Q: A tryptophan sits on a loop in this binding site. The target is a nucleotidyl transferase of the AbiEii/AbiGii toxin family, from Pseudomonadota, and its partner is an 84-residue minibinder.

Target: MSDFSKIDIVTIAAIVAEHLQQHGIEVVLVGGLAVEIYTHNLYLTKDIDMVNTNYQPARKLTHAMAQLDFHKQGRVYVNASTDITVEFPSAPLSVGDEIIKQTTVAKVGGGRIPILKAEDVVKDRLAAFIHWQDRQSLIQATAILLQHNLKPMTFQAFCIKEGTDKDFQLLESLHTHAMEHQLNTMEELEAELTQLLLNQL

Starting binder: QGPSKYGPDLGESSLRFGPPVDRLIRESPRLKALHAELRAVHERYKALVAQAPDAEVLALSAASYEESGAIILDIYIEAKRLQQ

Here is the predicted structure of the unmutated complex.
């Protein structure tokens, strides 16, 4: 049971989430693996991030994780049989200043993982772009829009609230070019963003 | 108006720029040096964040992105110059 060699990251996340639930610890998947799921594996990660949403104490979390041979090393939990790590960002579950009260479930590899809604993952990545100028987060947000047929306009108010209209215009420009040129990989989106940024110099 | 709590990845994907910049990085000594500096910043902050208490993670992430942002801007400026 504690040997995760040959088990993919999404299946590990499902195993961990179910195990924690059996121990009374409710979690919601966030971060890069949520992006991987919503981009249909265009974006890839080795890190699982889950928020402990019913505020169970850290000692209980560490005990339950140890039963899966995941042991804390610094900020992350590691298992000797895999290079996949698990981390528990601080509660409450939030995006920007908004507490998230409604989540969804991802059906993955025959399992179920509680997860942020696609729109909230987009907002989280837009916040990272707006506040930290993280190019990868903007690329990730755009990939989710493309994969889920979401429109940039849905996020205009959020972009203006967190930053400025210029932030929204860059998202819209990247999405428009991606649609027009049928871009469908992270590398293609990155190349287009690079051109947009070079042209603005 | 808070920053993202589920921090961006400081891994290899954050060191990619896409063509033509990635090609220019391989070809230009100045871009190679800037890119190596960016990698060093990412590695240092990744190590700091790994050992940090939860309360310090957002501040460390912000510092990382400020330092990285300056280098990234220099990379774009030099790449633009080389295209001309």
């Amino acid at each position: 049971m504690s040997d995760f060699s040959k088990i993919d990251i999404v299946t590990i996340a499902a195993i961990v989430a179910e195990h924690l639930q059996q121990h009374g610890i409710e979690v919601v998947l966030v971060g890069g693996l949520a992006v991987e799921i919503y981009t249909h594996n265009l974006y890839l990660t080795k890190d699982i991030d889950m928020v402990n949403t019913n505020y169970q104490p850290a000692r209980k979390l560490t005990h339950a994780m140890a039963q899966l041979d995941f042991h804390k090393q610094g900020r992350v939990y590691v298992n000797a049989s895999t290079d996949i790590t698990v981390e528990f960002p601080s509660a409450p579950l939030s995006v920007g200043d908004e507490i998230i009260k409604q989540t969804t479930v991802a059906k993955v590899g025959g399992g179920r993982i509680p997860i942020l809604k696609a729109e909230d993952v987009v907002k989280d990545r837009l916040a990272a772009f707006i506040h930290w100028q993280d190019r990868q987060s903007l690329i990730q947000a755009t990939a989710i829009l493309l994969q889920h047929n979401l429109k940039p306009m849905t996020f205009q108010a959020f972009c203006i609230k967190e930053g400025t209209d210029k932030d929204f215009q860059l998202l819209e420009s990247l999405h428009t070019h991606a649609m027009e040129h049928q871009l469908n990989t992270m590398e293609e989106l990155e190349a287009e963003l690079t051109q947009l940024l070079l042209n603005q110099l | 108006q808070g920053p993202s709590k589920y921090g961006p990845d400081l891994g290899e994907s954050s060191l990619r720029f896409g063509p033509p910049v990635d090609r220019l990085i391989r070809e230009s000594p100045r871009l190679k040096a800037l890119h190596a500096e960016l990698r060093a910043v990412h590695e240092r902050y990744k190590a700091l964040v790994a050992q940090a208490p939860d309360a310090e993670v957002l501040a460390l992430s912000a510092a990382s992105y400020e330092e990285s942002g300056a280098i990234i801007l220099d990379i774009y400026i030099e790449a633009k110059r080389l295209q001309q």

How are the variants compared?

A: Each round makes one replacement in the current lead, the best design so far, and ranks the variant against it. All structures and binding effects here are computed predictions, not laboratory measurements.

Q: Binder G18, in a loop, grazes target E190. Following G18→N, how does binding compare with the start?

A: It is predicted to be far worse, with no reliable bound arrangement. The loop may need a backbone shape that glycine adopts easily.

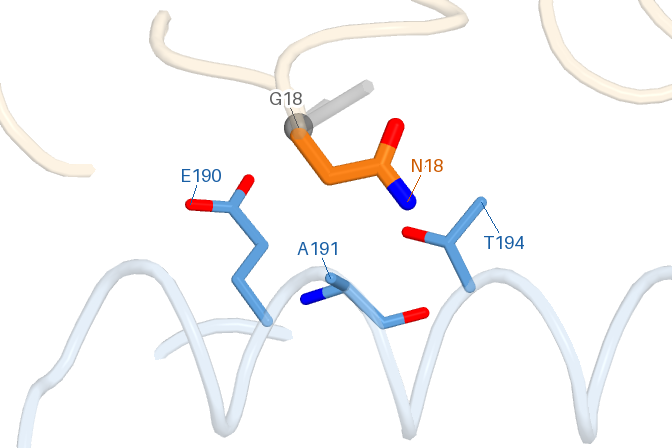
G18→N near target E190, A191 and T194, with the old side chain gray, the new one orange and target residues blue. In every panel, a dashed line is a polar contact in that particular model; the text follows the consensus of the predictions, so the two can differ.

Q: Binder I72, in helix 3, lightly touches target R135. Does I72→D outperform the current lead?

A: No, it is predicted to underperform badly, and its placement is uncertain. A charge here probably disrupts hydrophobic packing, perhaps within the binder itself.

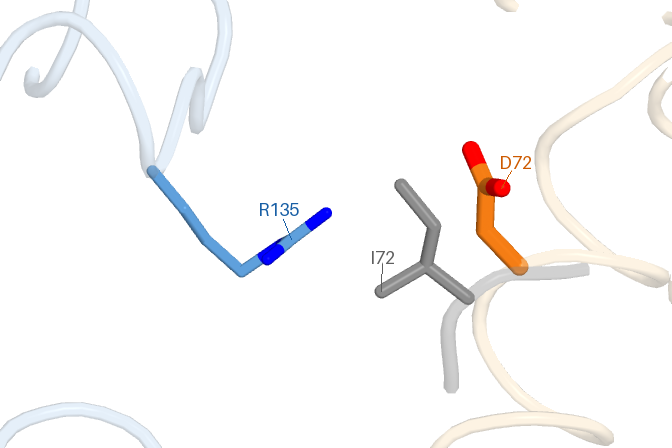
I72→D, overlaid on the earlier pose, beside target R135.

Q: Binder V57, also in helix 3, rests against target R75. How does V57→E change affinity?

A: Predicted affinity hardly moves, so valine stays. Glutamate keeps the packing and adds a salt bridge to R75, but nearby target E87 may repel it, offsetting the gain.

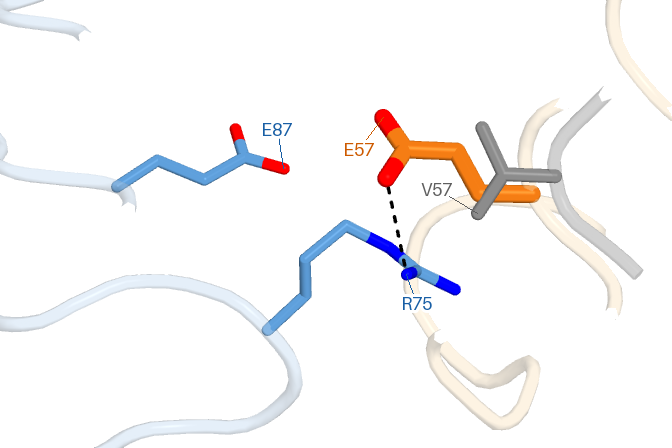
V57→E with target R75 and E87.

Q: Binder loop residue F17 lies against target R135, and its backbone hydrogen-bonds to target T194. Does F17→I weaken or strengthen the grip?

A: It greatly weakens the predicted grip, leaving no dependable model of the complex. A flat aromatic ring can stack on arginine, which branched isoleucine probably cannot imitate.

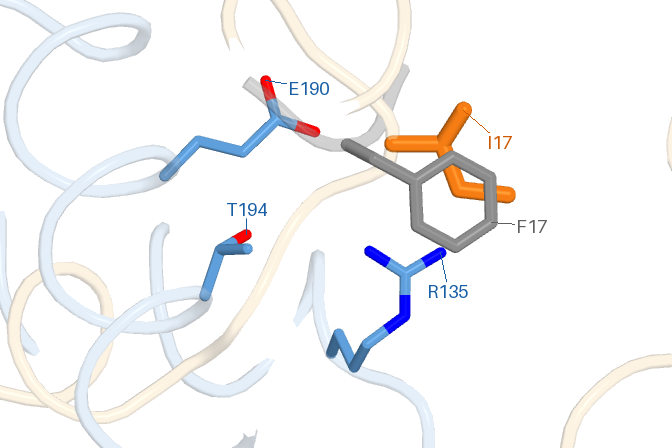
F17→I, overlaid on the earlier pose, with target R135, E190 and T194.

Q: Next door, binder R16 forms a salt bridge with target E190 and a backbone hydrogen bond with target R135. Is binding better after R16→K?

A: It is predicted to be about the same, so arginine stays. The salt bridge and some contacts near the binder's N-terminus go, but the backbone bond survives and may matter more.

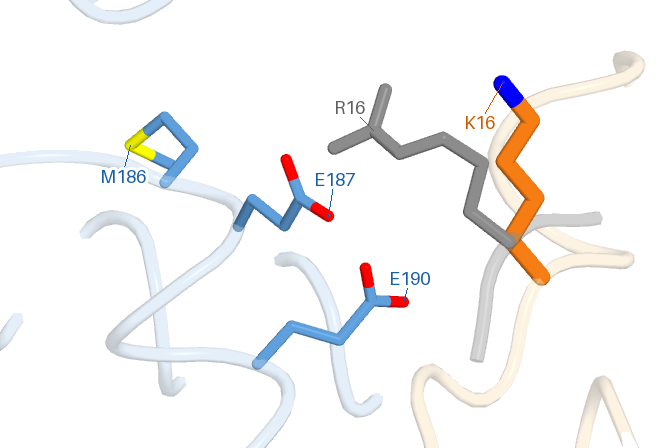
R16→K with target M186, E187 and E190.

Q: The backbone of binder Q1, at the chain's tip, hydrogen-bonds to target D97. With Q1→G, would the complex be more or less stable?

A: About equally stable in the prediction, so the current lead stands. Glycine only brushes D97, suggesting that the bond contributes little.

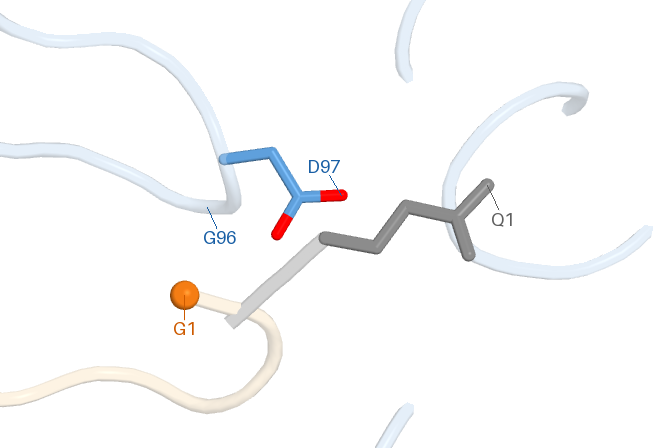
Q1→G near target G96 and D97, with the old binder overlaid on the new pose.

Q: Binder D54, in helix 3, makes a salt bridge with target R75. How does binding compare following D54→S?

A: Predicted binding is comparable, and aspartate remains. Serine scarcely reaches R75. The lost bridge may be worth little because water competes for both charges.

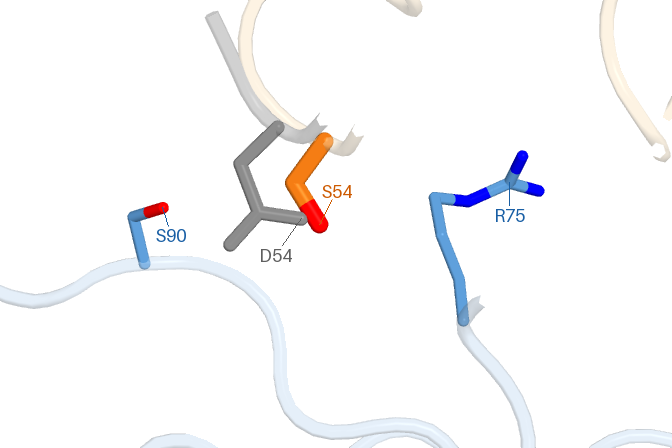
D54→S with target R75 and S90.

Q: Binder Y65, in helix 3, leans on target W132 and D134. Is it correct that Y65→F outperforms the current lead?

A: No, predicted performance is on par, so tyrosine stays. Phenylalanine keeps W132 but loses D134, and binder V57 slips off target R75. The ring seems sufficient without its hydroxyl.

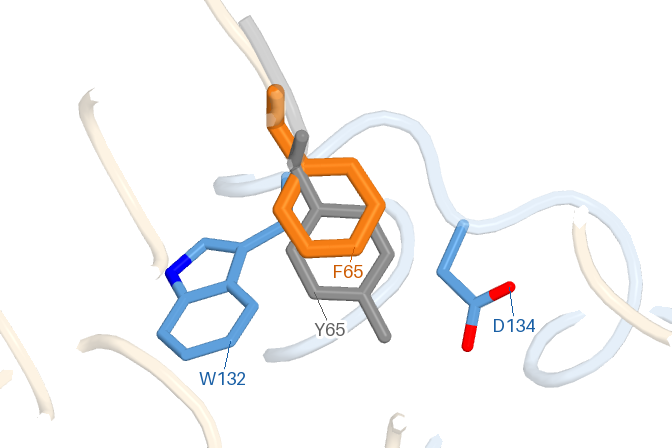
Y65→F with target W132 and D134.

Q: Back at binder F17, which contacts target R135 and T194, how does F17→N change affinity?

A: It sharply lowers predicted affinity, and no convincing binding mode emerges. Small, polar asparagine presumably lacks the broad face that the ring offers R135.

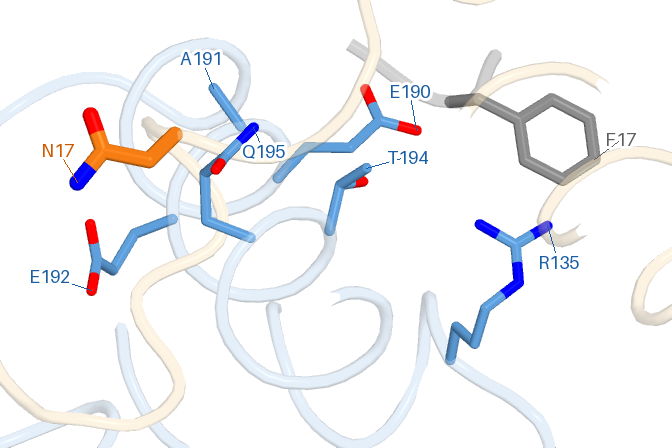
F17→N, overlaid on the earlier pose, with target residues including R135, E190 and T194.

Q: Binder S61, in helix 3, has no consistent target contact. Does S61→Y weaken or strengthen the grip?

A: It strengthens the predicted grip, and this variant becomes the current lead. Tyrosine meets target W132, the loop tryptophan, probably filling space that serine cannot span. The binder's N-terminal loop also adjusts: P3 gains target H131, S4 takes over from Y6 in bonding to target R125, and P8 leaves target A128.

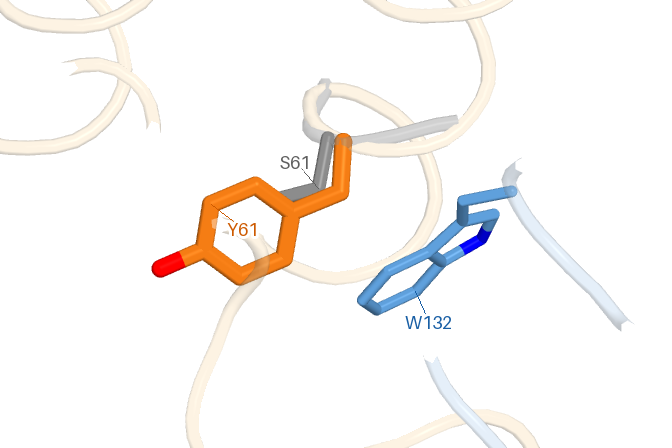
S61→Y beside target W132.

Q: Binder I77, in helix 3, just reaches target L201. Would I77→M make the complex more or less stable?

A: Modelled stability is about equal, so isoleucine stays. Binder S4 gains a backbone bond to target W132, but methionine also only skims L201, suggesting a peripheral position.

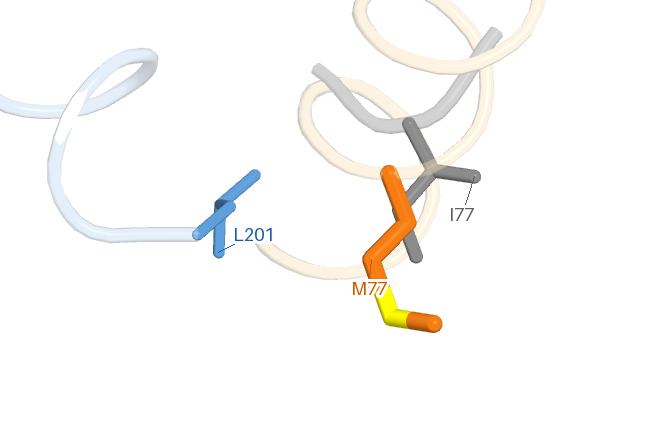
I77→M beside target L201.

Q: With Y61 in place, binder F17 still meets target R135 and T194. Is binding better after F17→E?

A: No, it is predicted to be far worse, without a trustworthy docked structure. Glutamate could in principle pair with arginine, but like isoleucine and asparagine it lacks the ring, the likeliest shared cause.

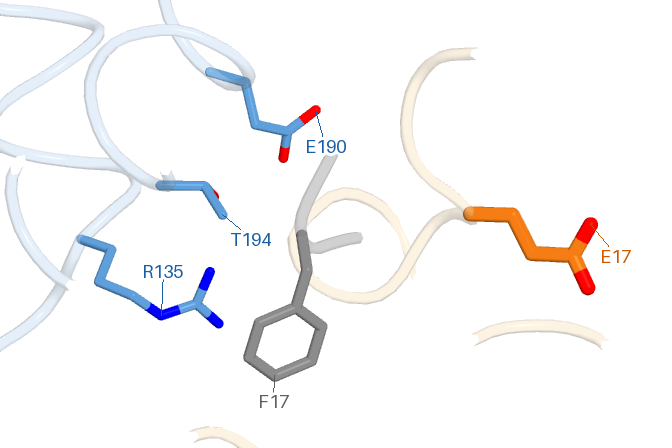
F17→E, overlaid on the earlier pose, with target R135, E190 and T194.

Q: Binder L73, in helix 3, makes glancing contact with target L201. How does binding compare following L73→I?

A: It is expected to be comparable, and leucine remains. Isoleucine has no lasting target contact, so that light touch appears dispensable.

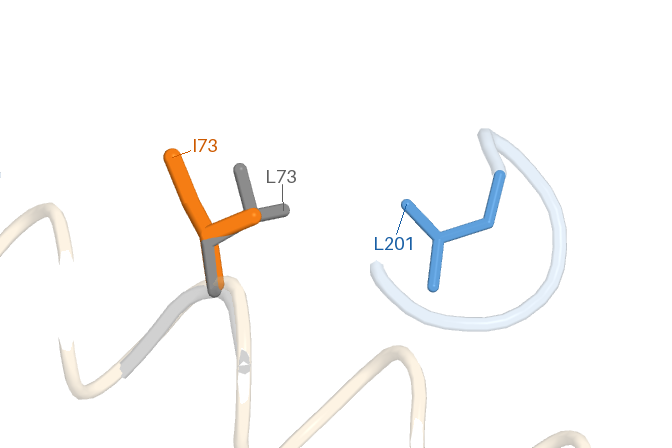
L73→I near target L201.

Q: In the current lead, binder Q1 bonds through its backbone to target D97, rests on target H131 and E162, and hydrogen-bonds to the E162 backbone. Does Q1→K outperform it?

A: No, the two are predicted to be on par, so glutamine stays. Lysine keeps everything except the bond to E162, again suggesting a tolerant position.

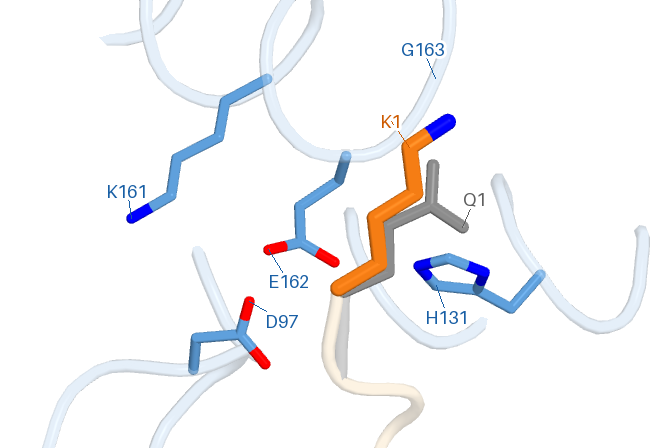
Q1→K with target residues including D97, H131 and E162.

Q: Binder Y65 still touches target W132 and D134, now with Y61 a helical turn away. How does Y65→F change affinity in this setting?

A: Computed affinity is again essentially unchanged, and tyrosine is retained. Phenylalanine keeps both contacts this time, so the hydroxyl seems to add little.

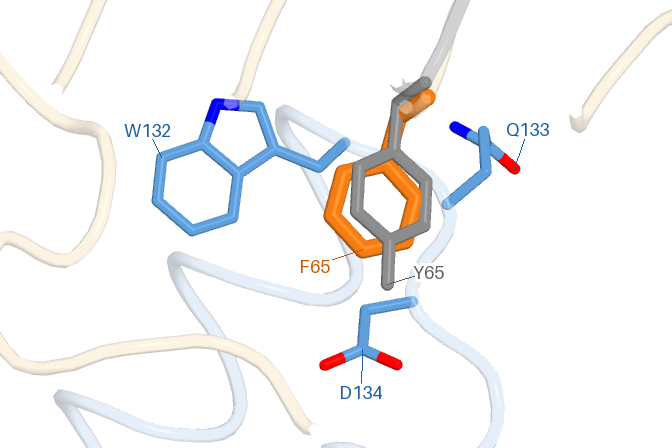
Y65→F with target W132, Q133 and D134.

Q: Binder A50, in helix 2, shares a backbone-to-backbone hydrogen bond with target R75. Does A50→R weaken or strengthen the grip?

A: It is predicted to strengthen it, and this variant becomes the current lead. Arginine keeps that bond, hydrogen-bonds to target Q73 and lies against target V76. Its long stem and polar tip probably suit this mixed strand surface. Elsewhere, binder D9, P19 and I72 gain contacts with target Y43, E187 and R135 respectively, while binder Y65 loses target D134 and binder Y76 loses R135.

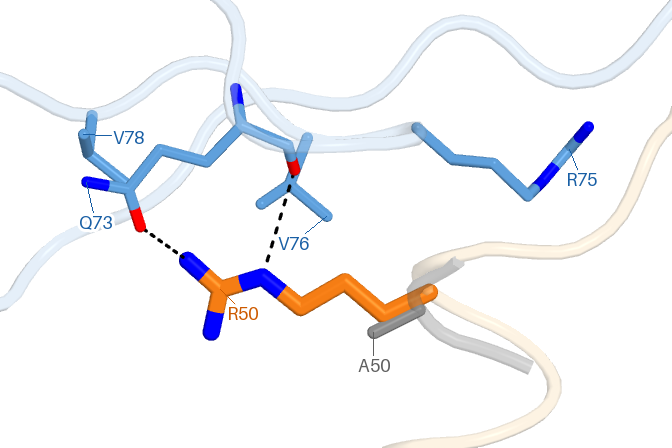
A50→R with target Q73, R75, V76 and V78.

Q: Which design ranks best overall?

A: The one carrying S61→Y and A50→R. It is predicted to bind far better than the start, with a confidently modelled interface.

Its sequence: QGPSKYGPDLGESSLRFGPPVDRLIRESPRLKALHAELRAVHERYKALVRQAPDAEVLALYAASYEESGAIILDIYIEAKRLQQ

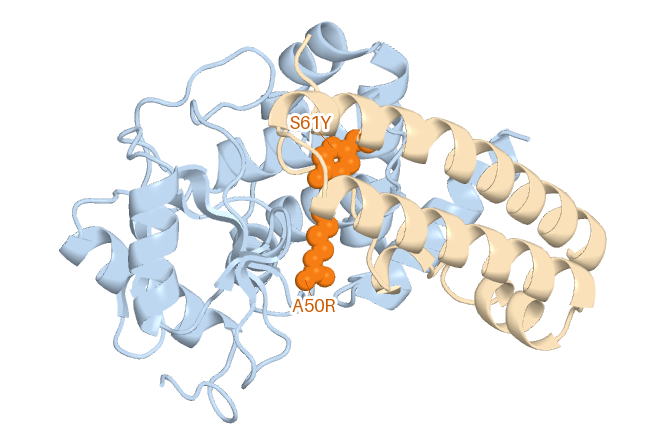
The whole final complex, with the target pale blue, the binder pale orange and the changed side chains, R50 and Y61, as orange spheres.

Q: What does this target want from a binder?

A: The predictions favor aromatic rings at binder position 17, against target R135, and at 61 and 65, around target W132. Tyrosine and phenylalanine serve about equally at 65. At binder position 50, they favor arginine reaching target Q73 and V76.

Other modelled contacts go untested by replacement. Binder Y6 nestles against target V30, V51 and P89, binder S4, K5 and D9 supply hydrogen bonds, and binder Y76 covers target L197 and L198.

The replacements at binder positions 1, 16, 54, 57, 73 and 77 make little predicted difference, even when they add or remove a salt bridge. The predictions favor keeping binder G18 and hydrophobic I72, and avoiding asparagine at 18, aspartate at 72 and loss of the ring at 17.